Student: The target is IbpA, an HSP20 family molecular chaperone from Bacillus, or possibly one domain of it: MVHGKKEQLLKVDDIERWLENYFLDPLTSYLDEAAFRIDLFETAEEYIIEALLPAYRLQDIEIILETNNISIRVSKGSSEHNRKQRNIPFPFPVIEHEVTAAFHDEVLEVFIAKNKLCAGIIRKVLIVQ

The starting design is a minibinder of 63 residues: MSEEEEEREIIRRLRRIARRLREENPDLYPGYARRLSDGSYALPFRNSNGSEPFRYYFPVSAR

What is the site like?

Tutor: It centres on target strands carrying hydrophobic L40, F41, I48, V107 and F111 among acidic D39, E42, E46, E50 and E109. Beside them lie R37 and T43 to E45 in loops, and helical residues from E16 to S29. The starting design has no reliable placement on the target. All structures and outcomes here are computed, and none is backed by experiment.

Student: Tell me if Y32->V, in the binder's second strand, compromises binding.

Tutor: Yes, predicted binding is compromised. Valine gives up a large aromatic ring and a hydroxyl, but neither version settles into a trustworthy pose, so contacts cannot explain the drop. The starting design remains the running best.

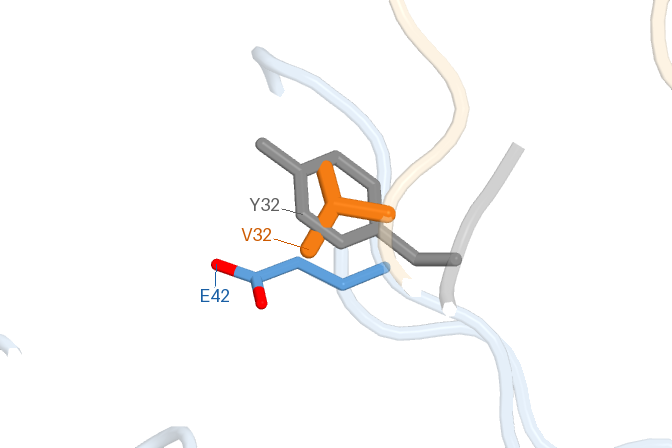
Y32->V near target E42, with the old binder laid onto the new pose, the old side chain gray, the new one orange and target residues blue. In every panel, a dashed line is a polar contact in that particular model; a bond that most other predictions lack is treated as absent in the text.

Student: How does I11->V, in the first helix, alter the way the binder recognises the target?

Tutor: Predicted recognition improves, and this becomes the running best. A well-defined pose appears, with V11 resting against target F41 and I48. Valine is still hydrophobic but one carbon smaller, which may let the helix sit more snugly.

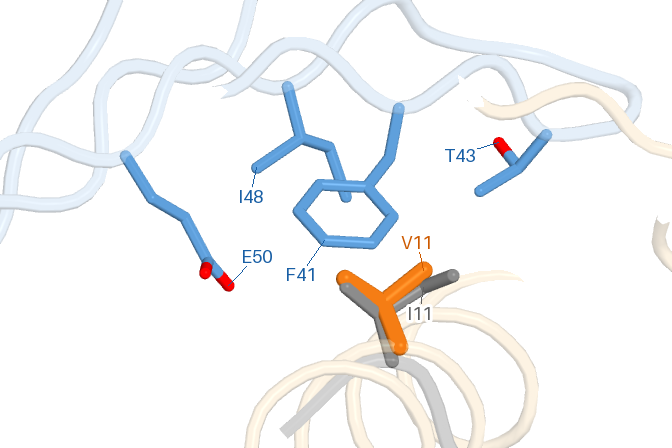
I11->V with target F41, T43, I48 and E50.

Student: Is the combination of E7->Y, R8->A and R15->N an upgrade?

Tutor: No, a large predicted downgrade, with no dependable pose. In the binder's helix, E7 touches target T43 and hydrogen-bonds to the A44 backbone, R8 forms a salt bridge with target E46, and R15 pairs with target E50 and E109. Removing two positive charges from an acidic surface is plausibly costly, but no single mutation can be blamed.

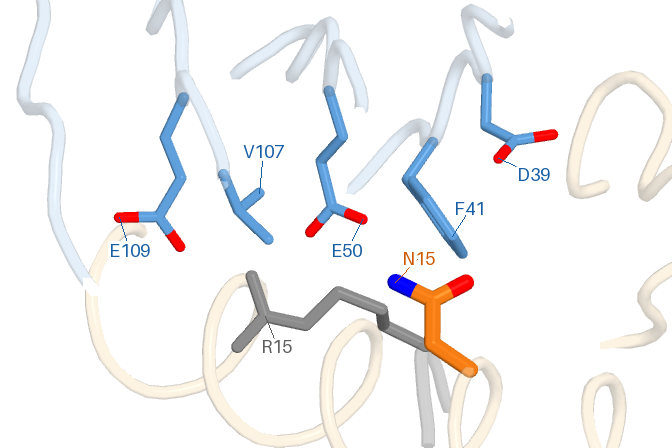
R15->N, with the variant laid onto the earlier pose, near target F41, E50, V107 and E109.

Student: I'm curious whether A33->G leaves the target bound more firmly than the running best does.

Tutor: Yes, more firmly in the prediction, so G33 is kept. This residue in the binder's second strand makes backbone hydrogen bonds with target L40 and E42, as neighbouring strands in a sheet do. Glycine retains them and gives up alanine's contact with target F41, which binder R15 now reaches. Removing the methyl group may ease crowding there.

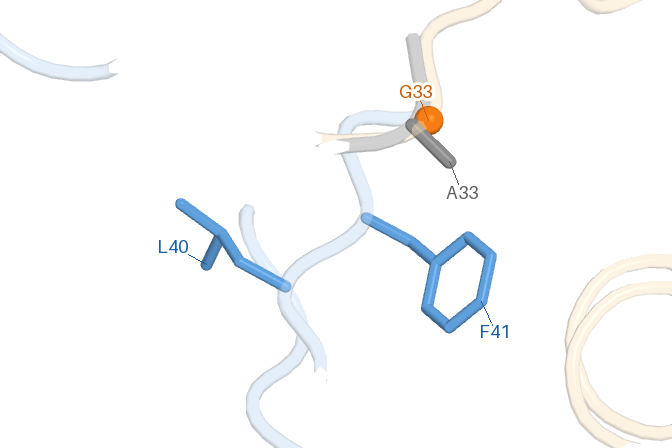
A33->G beside target L40 and F41.

Student: Tell me if R12->S compromises binding.

Tutor: Yes, predicted binding is severely compromised. R12 reaches from the binder's helix to form a salt bridge with target E109, and with serine the pose becomes uncertain. A short, neutral side chain probably cannot replace that long-reaching charge. R12 stays.

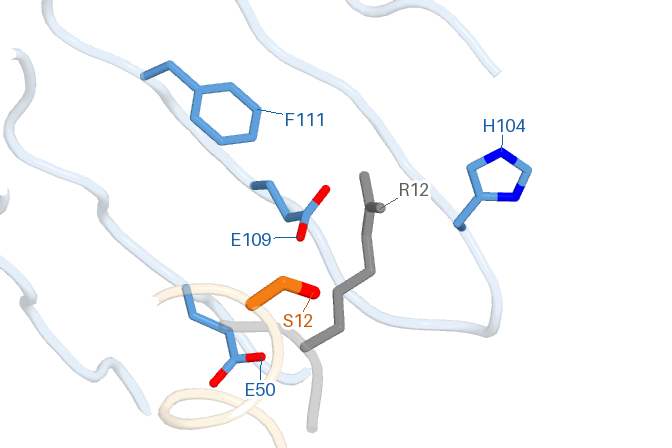
R12->S with target E50, H104, E109 and F111.

Student: How does E7->D alter recognition?

Tutor: Modelled recognition improves, and D7 joins the running best. Aspartate keeps the negative charge on a shorter side chain and touches target T43 just as glutamate does. Binder R15 loses its contact with target F41. Nothing in these contacts clearly explains the gain.

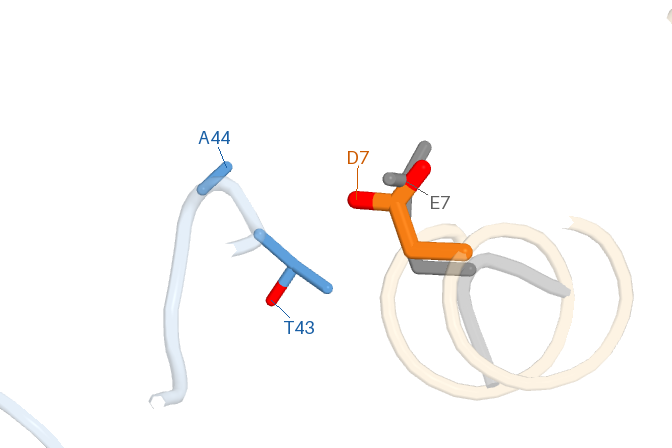
E7->D beside target T43 and A44.

Student: Is R12->Q with Y29->Q and Y32->W an upgrade?

Tutor: No, a steep predicted downgrade, leaving no credible pose. Binder R12 loses the charge that pairs with target E109, and binder Y29 loses the ring lying on target S29. Binder Y32 nestles among target E16, L19, E20, L40 and E42, hydrogen-bonding to E42, and tryptophan is bulkier and lacks its hydroxyl. The R12 mutation might suffice, but the effects cannot be separated.

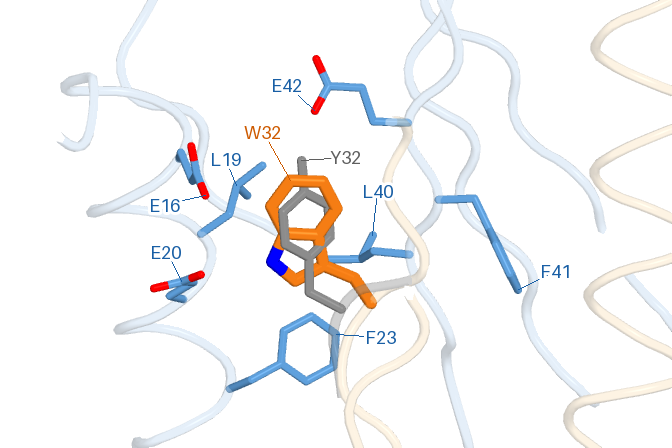
Y32->W among target E16, L19, E20, F23, L40 and E42.

Student: I'd appreciate your insight on whether R15->L holds the target more firmly than the running best does.

Tutor: No, less firmly, as modelled. Binder R15 lies against target E50 and V107 and forms a salt bridge with E50. Leucine touches target D39 and E50, offering only hydrocarbon to two acids, which likely explains the decline. Binder R22 also loses contact with target R37.

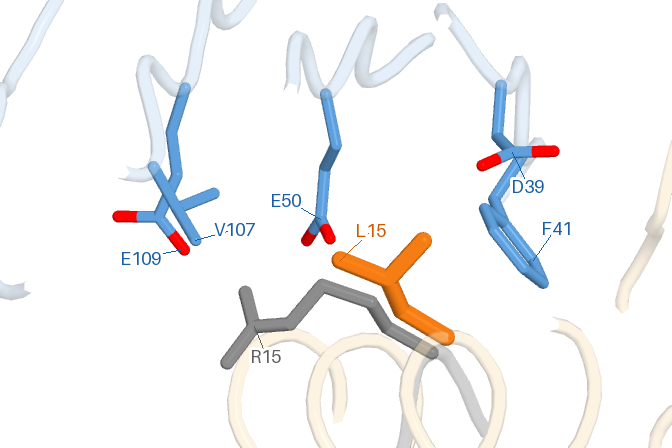
R15->L with target D39, F41, E50, V107 and E109.

Student: Tell me if R19->E, P30->D and Y41->F together compromise binding.

Tutor: Yes, predicted binding suffers greatly, and no clear pose survives. In the running best, R19 in the helix rests on target L52, P30 in the first strand grazes target D39, and Y41 in the third strand contacts target T43. Adding two acids near an acidic surface may cause repulsion, though the lost tyrosine hydroxyl could also matter.

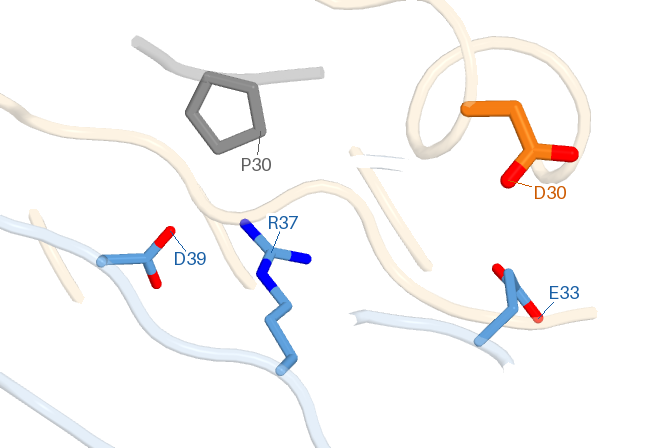
P30->D, with the variant laid onto the earlier pose, near target E33, R37 and D39.

Student: How do R8->K, R12->A and R15->S alter recognition?

Tutor: Predicted recognition worsens sharply, with no settled placement. These binder arginines line one side of the helix and pair with target E46, E109 and E50, respectively. Only lysine retains a charge, so the helix probably loses much of its electrostatic grip, though each mutation's share is unknown.

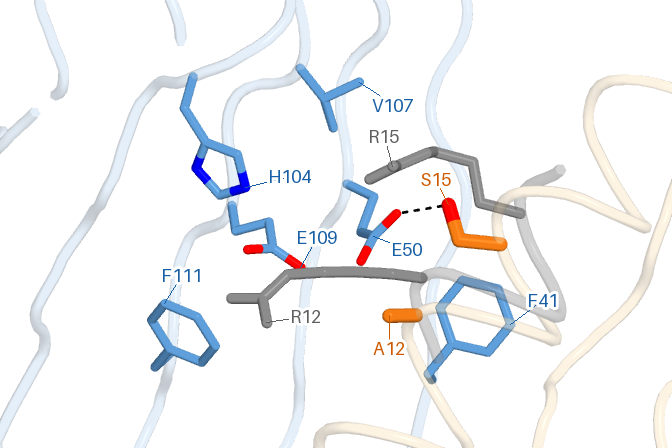
R15->S and R12->A with target E50, V107, E109 and F111.

Student: Is A18->S an upgrade?

Tutor: No, more of a sidegrade in the prediction. A18 in the binder's helix has no consistent target contact, while serine hydrogen-bonds to target R37. That bond may merely replace one to water, bringing little net gain. The running best keeps A18.

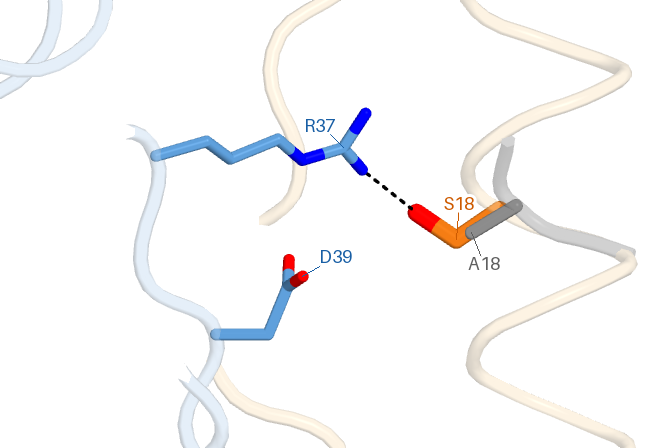
A18->S near target R37 and D39.

Student: I'm curious whether V11->Y leaves the target bound more firmly.

Tutor: No, far less firmly, by the prediction. Tyrosine keeps valine's contacts with target F41 and I48, reaches F111 and hydrogen-bonds to E109. Binder D7 also gains hydrogen bonds to the target loop from T43 to E45. However, binder E4, R15 and R19 lose their packing against target E46, V107 and L52, respectively. The big ring may shift the whole helix, so extra local contacts need not mean a better fit.

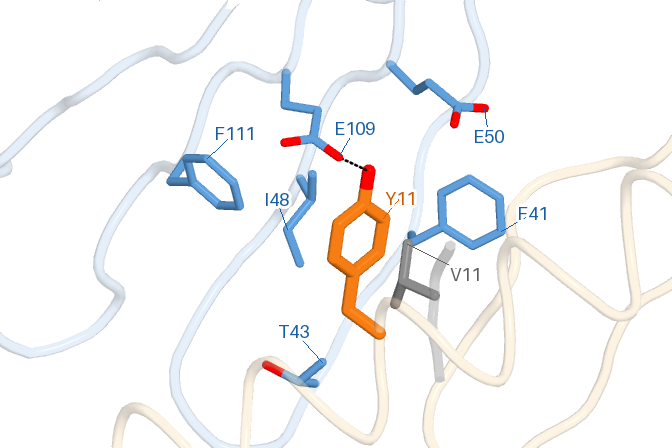
V11->Y with target F41, I48, E109 and F111.

Student: Tell me if R8->K alone compromises binding.

Tutor: Yes, predicted binding is heavily compromised, and the pose is no longer reliable. Binder R8 both pairs with target E46 and lies against F111. Lysine preserves the charge, so arginine's flat guanidinium group probably matters, being able to donate several hydrogen bonds while resting on an aromatic ring.

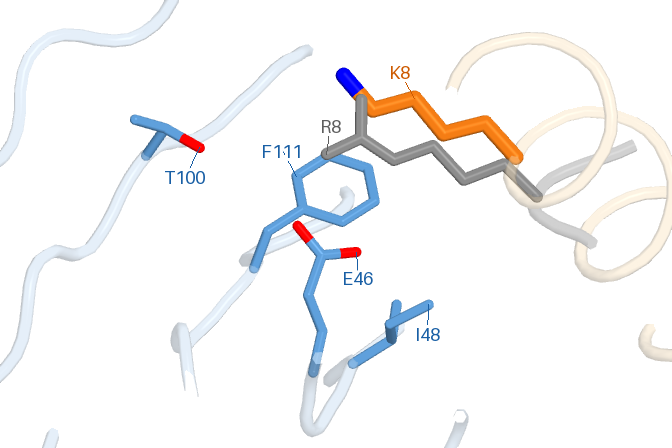
R8->K with target E46, I48, T100 and F111.

Student: How does R19->L alter recognition?

Tutor: Predicted recognition is essentially unchanged. Binder R19 lies against target L52, whereas leucine only brushes it. This helix position seems not to need its charge in this design, but the running best retains arginine.

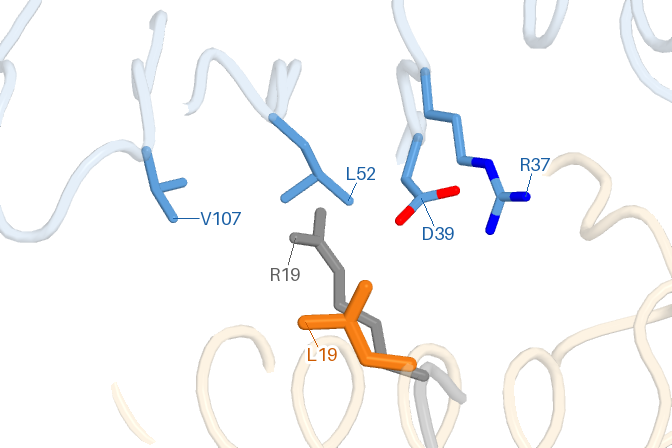
R19->L with target R37, D39, L52 and V107.

Student: Is R12->W an upgrade?

Tutor: No, a major predicted downgrade. Tryptophan spreads over target H104, D105, V107 and E109, but the salt bridge to E109 is gone. Elsewhere, binder R22 gains a hydrogen bond to the target I38 backbone, and binder R46 pairs with target E20. Since small serine and large tryptophan both fare poorly, the missing charge is the likely common cause.

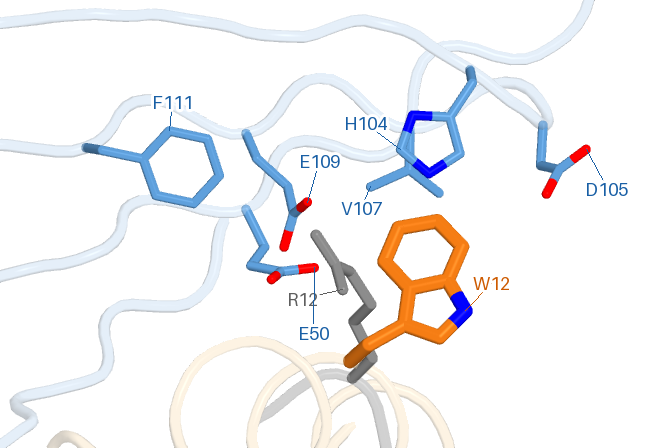
R12->W with target H104, D105, V107 and E109.

Student: I'd like to know whether P30->D alone holds the target more firmly than the running best does.

Tutor: No, less firmly, as computed. Where proline skims target D39, aspartate forms a salt bridge with target R37 but sits close to D39's negative charge. Binder Y32, P53 and R55 gain contacts with target F23, L24 and E20, while binder Y41 loses target T43. Repulsion from D39 may outweigh the gains.

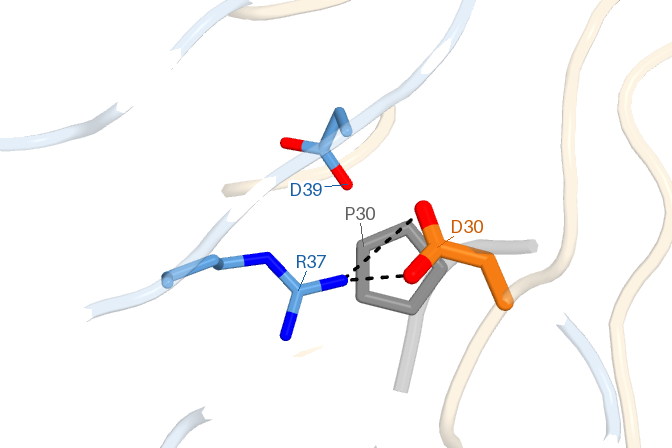
P30->D beside target R37 and D39.

Student: Tell me if E4->V, R22->Q and P30->Q together compromise binding.

Tutor: They don't; they strengthen predicted binding, and all three enter the running best. In the binder's helix, E4 sits near like-charged target E46, whereas V4 rests on target E45. Binder R22 pairs with target E33 but crowds positive R37, whereas Q22 hydrogen-bonds to R37. Binder Q30 also bonds to R37 and lies against D39.

Elsewhere, binder D7 gains a hydrogen bond to the target A44 backbone and R15 a salt bridge with target E109, while R19 leaves target L52. Relieving two like-charge encounters may help, but no one mutation can take the credit.

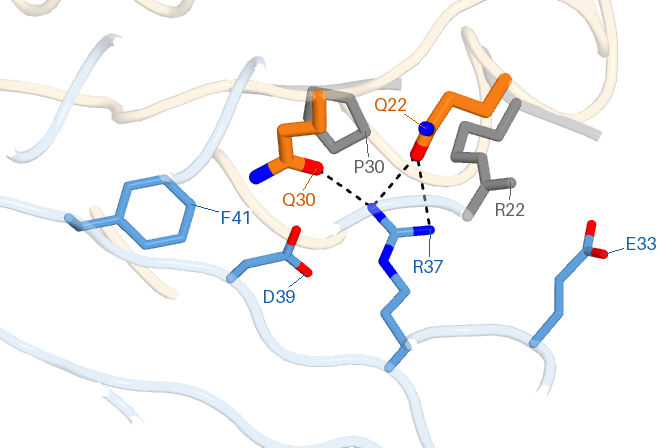
P30->Q and R22->Q with target E33, R37, D39 and F41.

Student: How do R8->W, R46->E and R55->P alter recognition?

Tutor: Modelled recognition worsens greatly, and the binder adopts a different pose. Binder R8 gives up target E46 and F111, with W8 only grazing target R17. In the binder's third strand, R46 touches target L24 and hydrogen-bonds to its backbone, whereas E46 lands on target F41, near negative E50 and E109. In the fourth strand, R55 skims target E20, while P55 meets target F41. With everything rearranged, individual effects are unclear.

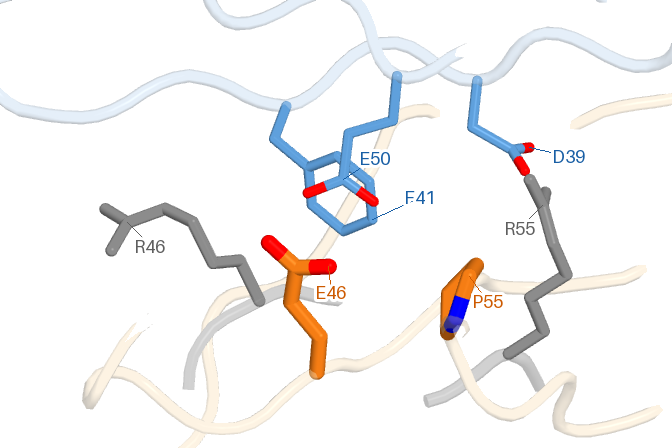
R46->E and R55->P, with the old binder laid onto the new pose, near target D39, F41 and E50.

Student: Is R15->Y an upgrade?

Tutor: No, a large predicted downgrade. Tyrosine lies across target D39, F41, E50 and V107 but cannot form arginine's salt bridges with E50 and E109. Binder D7 loses its bond to target A44, and Q30 lets go of target R37 and D39. New packing by binder R19, Y32 and P53 evidently fails to compensate. As with leucine, this suggests the position needs positive charge.

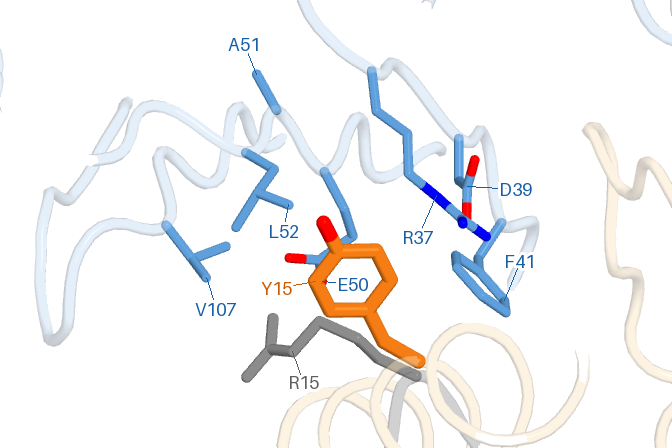
R15->Y with target D39, F41, E50 and V107.

Student: Which design is best overall?

Tutor: The one carrying E4->V, E7->D, I11->V, R22->Q, P30->Q and A33->G. It has a confidently modelled interface and far better predicted binding than the start: MSEVEEDREIVRRLRRIARRLQEENPDLYQGYGRRLSDGSYALPFRNSNGSEPFRYYFPVSAR

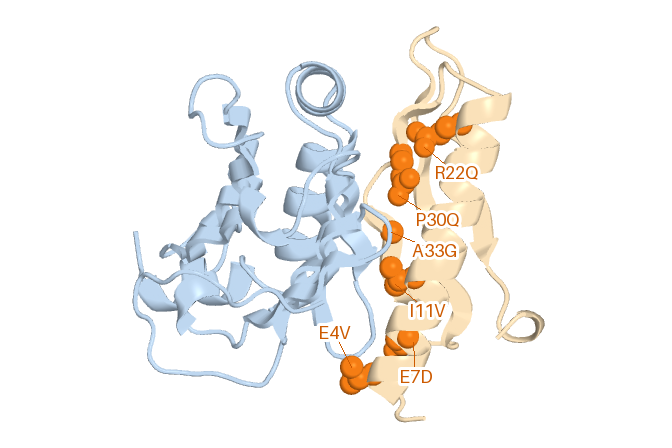
The whole final complex, with the target pale blue, the binder pale orange and side chains that differ from the start as orange spheres.

Student: What does this target want from a binder?

Tutor: The predictions favor a helix presenting arginines at 8, 12 and 15 to target E46, E109 and E50, with a compact valine at 11 against target F41 and I48. Alongside it, they favor a strand pairing with the backbone of target L40 and E42, with glycine at binder position 33 and tyrosine at 32, although the evidence for that tyrosine is thinner.

At the edges, they favor aspartate at binder position 7 by target T43. Valine at 4 and neutral, hydrogen-bonding glutamines at 22 and 30 are supported only as a set. Binder positions 18 and 19 tolerate serine and leucine, respectively.

They disfavor replacing the three key arginines, even with lysine at 8, putting an acid beside target D39, and installing large aromatics at binder positions 11, 12 or 15 for the sake of extra contact.